User: The target is a Bacillus family 2 glycosyl transferase, or possibly one domain of it: MDIKKTITSLENLSQESLAFGEKFILIVEHKQINFEFFLNLKSTSDALLVLGSGAIDPKKHSLPVFHRHSWADEIACSSIFYNDPTLYLGNINIGWGQGDEEHFYLETISNIVIKIADILKIKPEKTTFYGSSAGGYTSLFLSGLFKGSTALVNNPQTIVYNYYQSHVLKMFEVSYKKKGLEDFPQHLRYRMNIPELYKKINYIPNIIYYQI

The starting antibody Fv is: VH: DVQLQESGPSLVKPSQTLSLTCSVTGDSVTRGFWSWIRKFPGNRLEYMGYVFGEGIIIYNPSLKSRISITRDTSKNQYYLDLNSVTTEDTATYYCANLDKGYWGQGTLVTVSA VL: DIVLTQSPATLSVTPGNSVSLSCRASQSVGNNLHWYQQKSHESPRLLIKAVSTLESGIPSRFSGSGSGTDFTLSINSVETEDFGMYFCQQHEFPRITFGGGTKLEIK

Where do they meet?

Expert: Heavy CDR-H2 and light CDR-L3 make most of the contacts, covering target strand residues such as Leu49, Tyr130 and Leu152, the stretch from Arg68 to Cys77, and Ile208 and Tyr210 near the chain's end. All structures and binding effects here are computed, not measured. Antibody residues are marked heavy or light and numbered sequentially along each chain; unmarked residues belong to the target.

User: What happens with heavy I58V/L98V and light H91E?

Expert: The modelled interface deteriorates sharply. Heavy Ile58 in CDR-H2 rests against Glu74 and Ile75, light His91 in CDR-L3 against Tyr210, and heavy Leu98 in CDR-H3 has no stable partner. The new design finds no reliable pose. Shortening a packing side chain or placing acid beside an aromatic ring could each be costly.

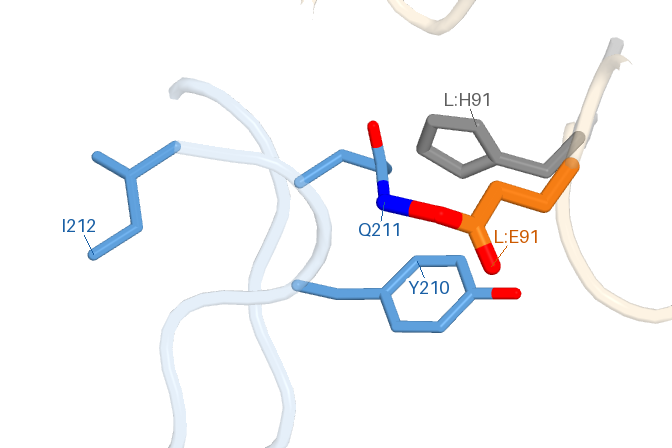
Light H91E near Tyr210, Gln211 and Ile212, with the old side chain gray, the new one orange and target residues blue. Only one of the repeated predictions is pictured each time, with dashes for its possible hydrogen bonds; the text counts only contacts that most of the models share.

User: And heavy Y50T/D99Y with light H34D?

Expert: This is predicted to diminish binding greatly. Beforehand, heavy Tyr50 only grazes Tyr210, heavy Asp99 grazes Ile212, and light His34 makes no lasting contact. Such faint contacts don't explain why the pose becomes uncertain.

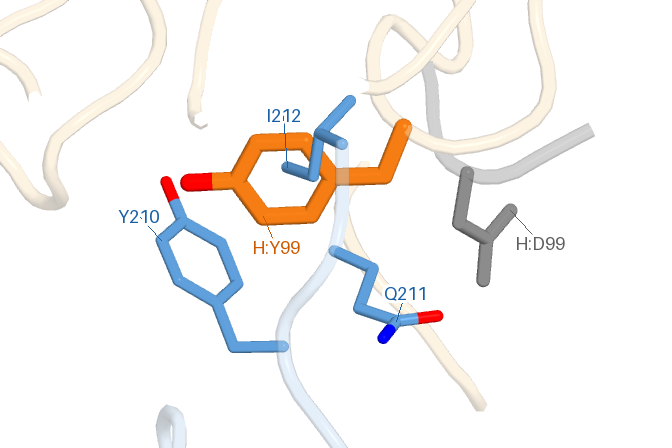
Heavy D99Y, laid onto the earlier pose, beside Tyr210, Gln211 and Ile212.

User: How about heavy F33M/I57L and light P94Q?

Expert: The modelled interface deteriorates badly, leaving no trustworthy pose. In the baseline, heavy Phe33 in CDR-H1 spans Leu152, Ile208 and Tyr210, heavy Ile57 pairs backbones with Ala76, and light Pro94 meets Trp71 and Glu74. Trading rigid rings for flexible chains may loosen that fit.

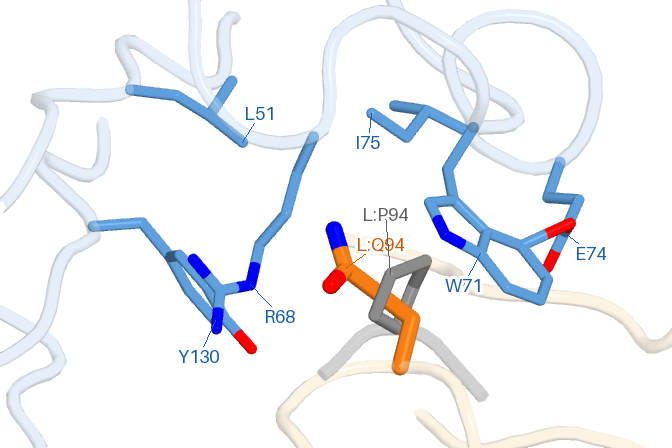
Light P94Q among Leu51, Arg68, Trp71, Glu74, Ile75 and Tyr130.

User: What does light P94K/R95N do?

Expert: Predicted binding diminishes steeply. Both original CDR-L3 residues lie against Trp71 and Glu74, and light Arg95 forms a salt bridge with Glu74. No dependable pose remains, which suggests that a positive charge next door cannot replace the proline and arginine pair.

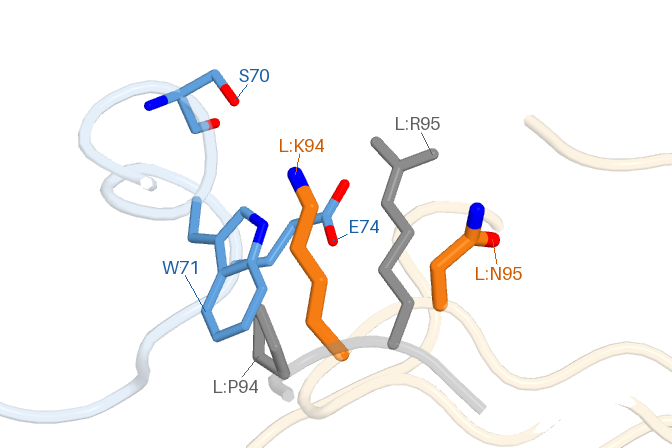
Light P94K/R95N beside Ser70, Trp71 and Glu74.

User: What about heavy E54R/I58F with light E92N?

Expert: The modelled interface deteriorates. Heavy Arg54 in CDR-H2 hydrogen-bonds to Thr150 in place of the glutamate's contacts with Glu125 and Lys126, while heavy Phe58 adds Leu49 to its partners. Light Asn92 trades a salt bridge with Arg68 for a hydrogen bond to Asn154. Light Phe93 gains Trp71 but loses Leu49 and its backbone bond to Arg68, so the new contacts may come at the expense of CDR-L3's seating.

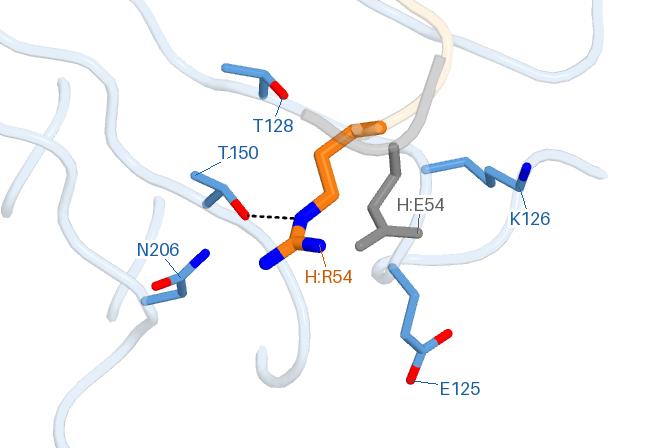
Heavy E54R near Glu125, Lys126, Thr128, Thr150 and Asn206.

User: How do heavy E54F/D99Q and light A50L fare?

Expert: They are predicted to boost binding, and this design becomes the baseline. Heavy Gln99 hydrogen-bonds to the Tyr209 backbone, where aspartate merely brushed Ile212; an amide can donate a bond that a carboxylate cannot. Heavy Phe54 keeps the backbone bond to Lys126, and light Glu92 picks up Trp71. Light position 50 makes no consistent contact either way. The new hydrogen bond plausibly helps, though it isn't tested alone.

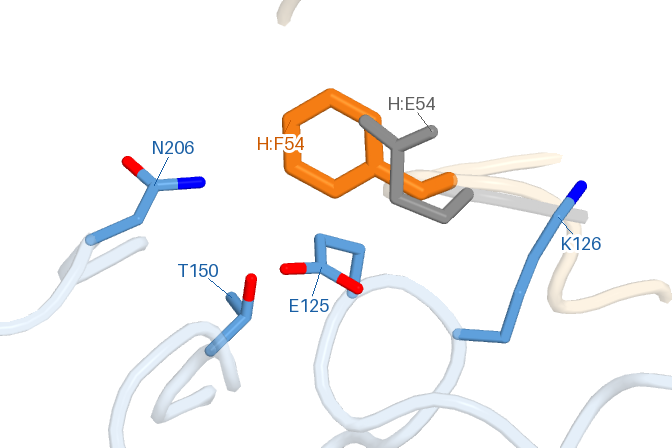
Heavy E54F beside Glu125, Lys126, Thr150 and Asn206.

User: And heavy G55L/Y59F with light F93L?

Expert: The modelled interface deteriorates severely, with no credible pose. The baseline's light Phe93 lies against Leu49, Tyr130 and Tyr210, a patch leucine may fill poorly. Heavy Gly55 skims Ala47, perhaps leaving little room for a side chain. Heavy Tyr59 touches Ala76 and bonds to Glu74 through its backbone, which phenylalanine could in principle still do.

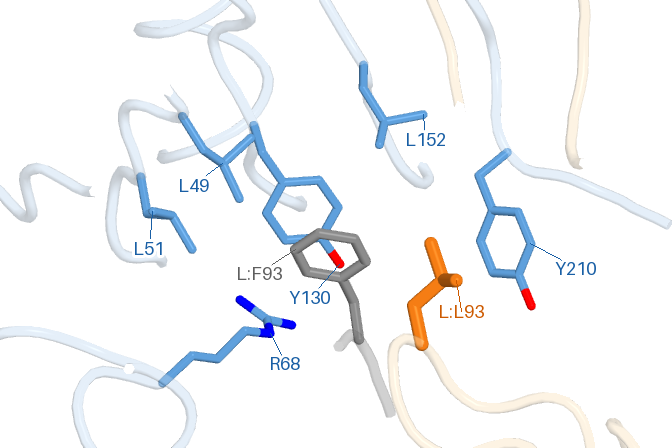
Light F93L among Leu49, Leu51, Arg68, Tyr130, Leu152 and Tyr210.

User: What comes of heavy Q99D and light H91E?

Expert: Binding is predicted to diminish drastically, and the pose is unresolved. The substitutions remove the heavy Gln99 amide that bonds to Tyr209 and the light His91 ring lying against Tyr210 and Ile212. The starting design holds a pose with heavy Asp99, so suspicion falls more on light Glu91, or on two acids together near this nonpolar stretch.

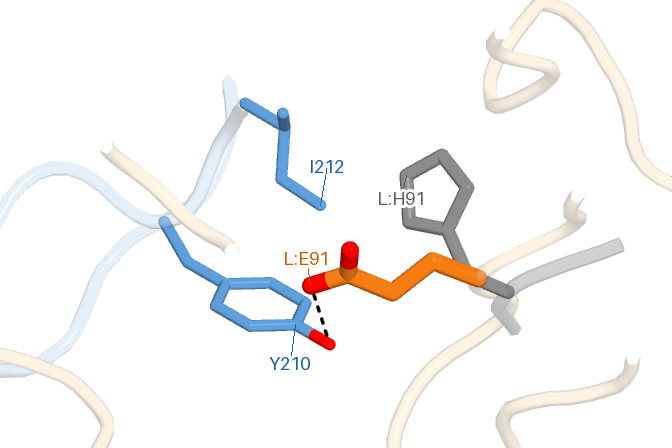
Light H91E beside Tyr210 and Ile212.

User: How about heavy G32P/F52I/G101A?

Expert: The modelled interface improves, making this the baseline. Heavy Pro32 reaches Ile208, where glycine offered nothing steady, and may stiffen CDR-H1. Heavy Ile52 keeps the phenylalanine's contact with Leu152, and heavy position 101 still has no stable partner. Heavy Phe33 gains Ile208 and Ile212, and heavy Tyr50 settles against Tyr210. This added nonpolar packing seems to outweigh losing the heavy Phe54 bond to Lys126 and the heavy Ile57 packing with Ala76.

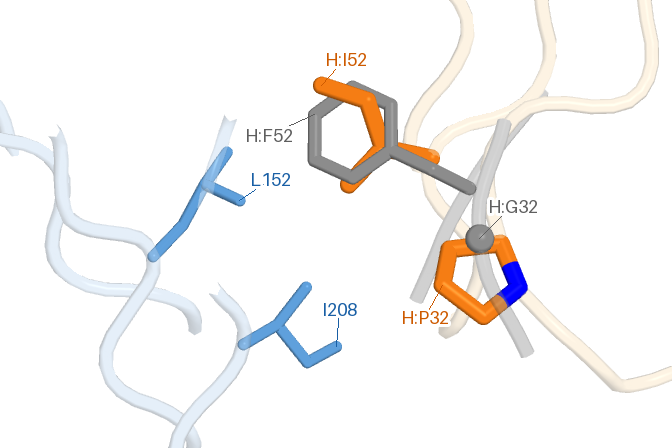
Heavy G32P/F52I beside Leu152 and Ile208.

User: What about heavy L98F with light E92Y?

Expert: The pair is predicted to boost binding and is carried into the baseline. Heavy Phe98 meets Tyr210, whereas leucine met Ile212. Light Tyr92 gives up the salt bridge but lies against both Arg68 and Trp71, natural partners for an aromatic ring. Light Lys49 gains Ile212 and light Phe93 regains Leu152, while heavy Phe33 and Tyr50 leave Ile212 and heavy Tyr47 loses its bond to Glu74. Either new ring could be responsible.

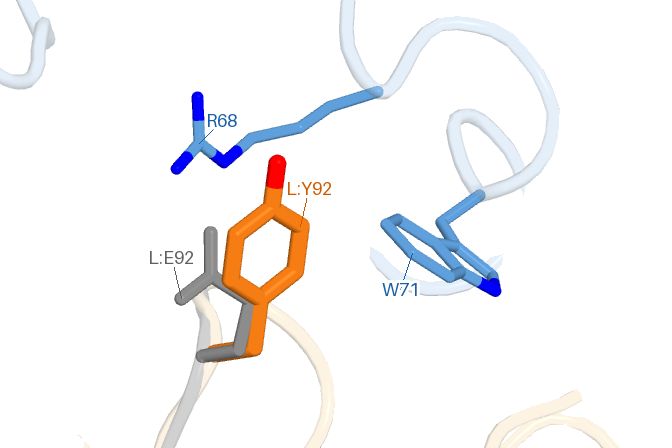
Light E92Y beside Arg68 and Trp71.

User: And heavy P32T/F54Y/F98Y?

Expert: Predicted binding is essentially unchanged, so the baseline stays. Heavy Thr32 lets go of Ile208, heavy Tyr54 only skims the surface where phenylalanine packed against Thr150 and Ile208, and heavy Tyr98 shifts from Tyr210 to Gln211 and Ile212. Heavy Phe33 loses Leu152 and Ile208, and light His91 loses a backbone bond to Tyr210. Gains elsewhere, including heavy Ile52 on Ile208 and light Tyr36 on Ile212, apparently compensate.

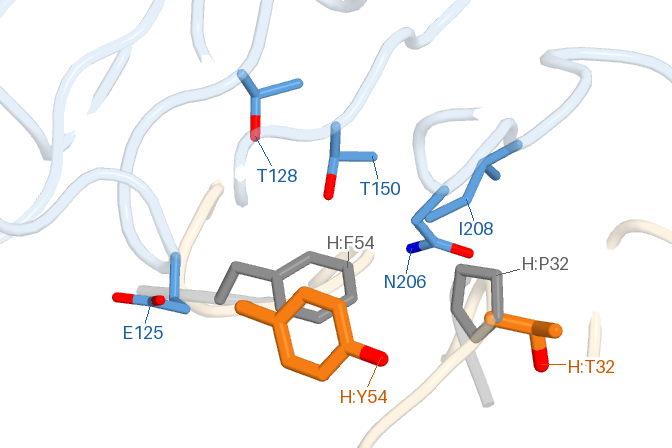
Heavy P32T/F54Y near Glu125, Thr128, Thr150, Asn206 and Ile208.

User: What does heavy G53N/F54K do?

Expert: The modelled interface holds about level, and the baseline is retained. Heavy Asn53 hydrogen-bonds to Thr128 and Thr150, where glycine had no lasting contact. Heavy Lys54 leaves Thr150 and Ile208 to lie along Lys126. Polar bonds to the threonines may offset the lost ring packing.

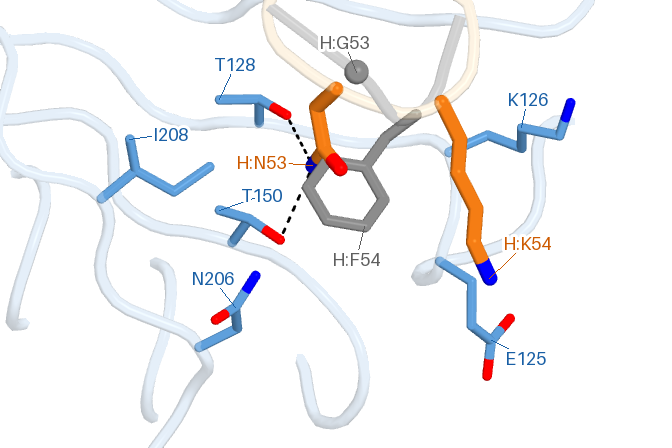
Heavy G53N/F54K among Glu125, Lys126, Thr128, Thr150, Asn206 and Ile208.

User: How do heavy F54E/I58F and light E55M fare?

Expert: They are predicted to diminish binding substantially. Heavy Glu54 forms a salt bridge with Lys126 but abandons Thr150 and Ile208, and heavy Phe58 gains Leu49 while losing Glu74. Light position 55 makes no steady contact before or after. Light Phe93 adds packing with Arg68, but heavy Ile56 loses Leu49, heavy Phe33 loses Leu152, and light His91 loses its Tyr210 bond. The larger heavy Phe58 may displace its neighbours, a cost the salt bridge seemingly cannot repay.

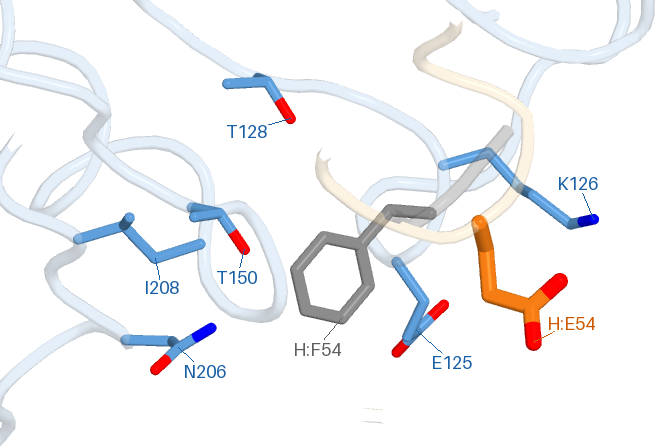
Heavy F54E near Glu125, Lys126, Thr128, Thr150, Asn206 and Ile208.

User: What about heavy F54Y/I58M/F98Y?

Expert: Here the modelled interface deteriorates. Heavy Tyr54 swaps its packing for a hydrogen bond to Asn206, heavy Met58 keeps Ile75 but not Glu74, and heavy Tyr98 only brushes Tyr210 through Ile212. The heavy Phe33 contact with Leu152 and the light His91 bond to Tyr210 disappear again. Both tyrosines were tolerated alongside heavy P32T, which points tentatively to the methionine.

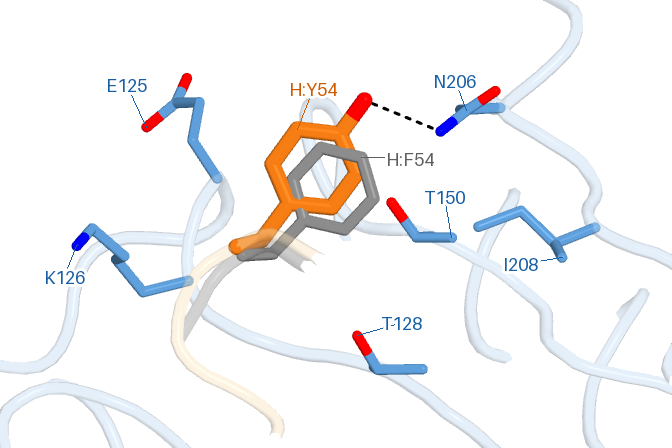
Heavy F54Y near Glu125, Lys126, Thr128, Thr150, Asn206 and Ile208.

User: And heavy F33K with light F93M?

Expert: Predicted binding diminishes dramatically, and no convincing pose emerges. In the baseline both rings touch Leu152 and Tyr210, with heavy Phe33 also covering Ile208 and light Phe93 covering Leu49 and Tyr130. Lysine brings charge to a hydrophobic patch and methionine lacks a flat face, so either could undermine the fit.

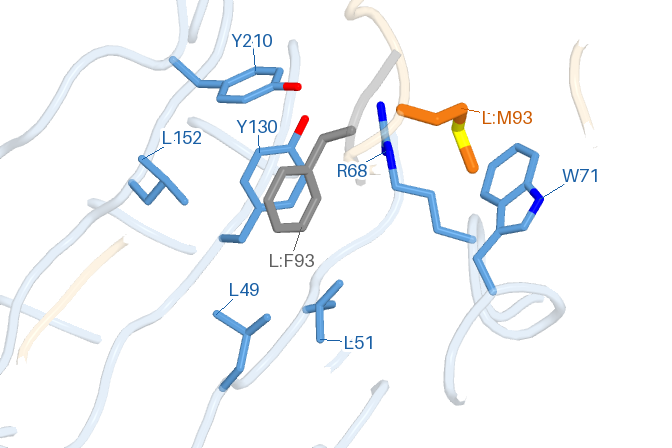
Light F93M, laid onto the earlier pose, among Leu49, Leu51, Arg68, Trp71, Tyr130, Leu152 and Tyr210.

User: What happens with heavy I58N and light Y92P/R95K?

Expert: The modelled interface deteriorates profoundly, with no well-defined pose. Asparagine replaces heavy Ile58's nonpolar contact with Glu74 and Ile75, and proline removes light Tyr92's ring from Arg68 and Trp71. Lysine preserves light Arg95's charge but lacks the flat guanidinium that may suit both Trp71 and Glu74. Their separate effects are unknown.

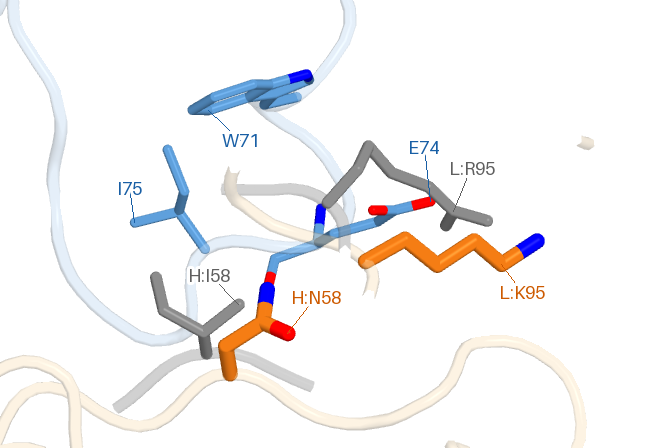
Light R95K and heavy I58N beside Trp71, Glu74 and Ile75.

User: How about light Y92F/I96T?

Expert: This is predicted to diminish binding. Light Phe92 keeps the tyrosine's contacts with Arg68 and Trp71, while light Thr96 loses the isoleucine's faint touch on Tyr210. Heavy Tyr47 recovers its bond to Glu74, but heavy Phe33 loses Leu152 and light His91 its Tyr210 bond. Light Ile96 may support the loop's shape, though the missing hydroxyl could matter too.

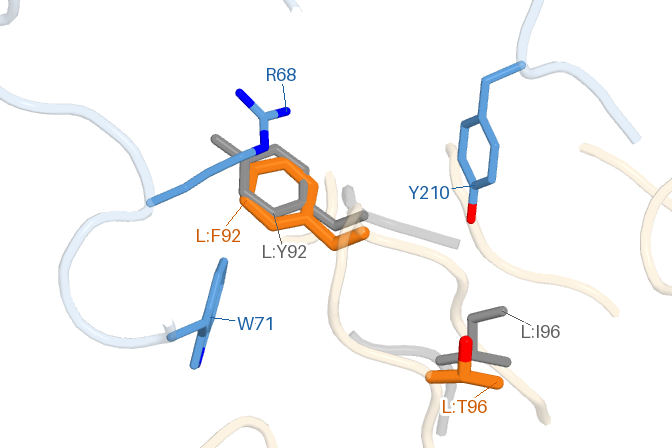
Light Y92F/I96T near Arg68, Trp71 and Tyr210.

User: Which design is best overall?

Expert: The one carrying heavy G32P/F52I/E54F/L98F/D99Q/G101A and light A50L/E92Y. Its modelled interface is confident and greatly improved over the start.

Its sequence is: VH: DVQLQESGPSLVKPSQTLSLTCSVTGDSVTRPFWSWIRKFPGNRLEYMGYVIGFGIIIYNPSLKSRISITRDTSKNQYYLDLNSVTTEDTATYYCANFQKAYWGQGTLVTVSA VL: DIVLTQSPATLSVTPGNSVSLSCRASQSVGNNLHWYQQKSHESPRLLIKLVSTLESGIPSRFSGSGSGTDFTLSINSVETEDFGMYFCQQHYFPRITFGGGTKLEIK

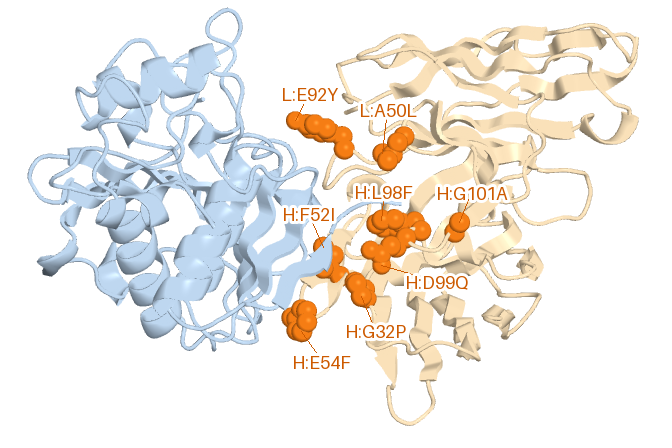
The final complex, with the target pale blue, the antibody pale orange and side chains that differ from the start as orange spheres.

User: What does this target want from a binder?

Expert: The predictions favor aromatic and other nonpolar side chains over Leu49, Tyr130, Leu152, Ile208 and Tyr210. Heavy Phe33 and light Phe93 sit at the centre, supported by heavy Pro32, Ile52, Ile56 and Phe98 and light His91. Around Arg68, Trp71 and Glu74, they favor light Tyr92, Pro94 and Arg95, with branched heavy Ile58 against Ile75. Hydrogen bonds to the target backbone come from heavy Gln99 and the backbones of heavy Ile57 and Tyr59. Heavy position 54 is more permissive, accepting tyrosine or lysine in some combinations.

Avoid acid at light 91, and be wary of replacing heavy Phe33 or Ile58, or light Phe93, Pro94 or Arg95, since every design that does so is predicted to bind less well. A new salt bridge at the edge does not appear to make up for lost packing. These substitutions all come in groups, so preferences at single positions remain inferences.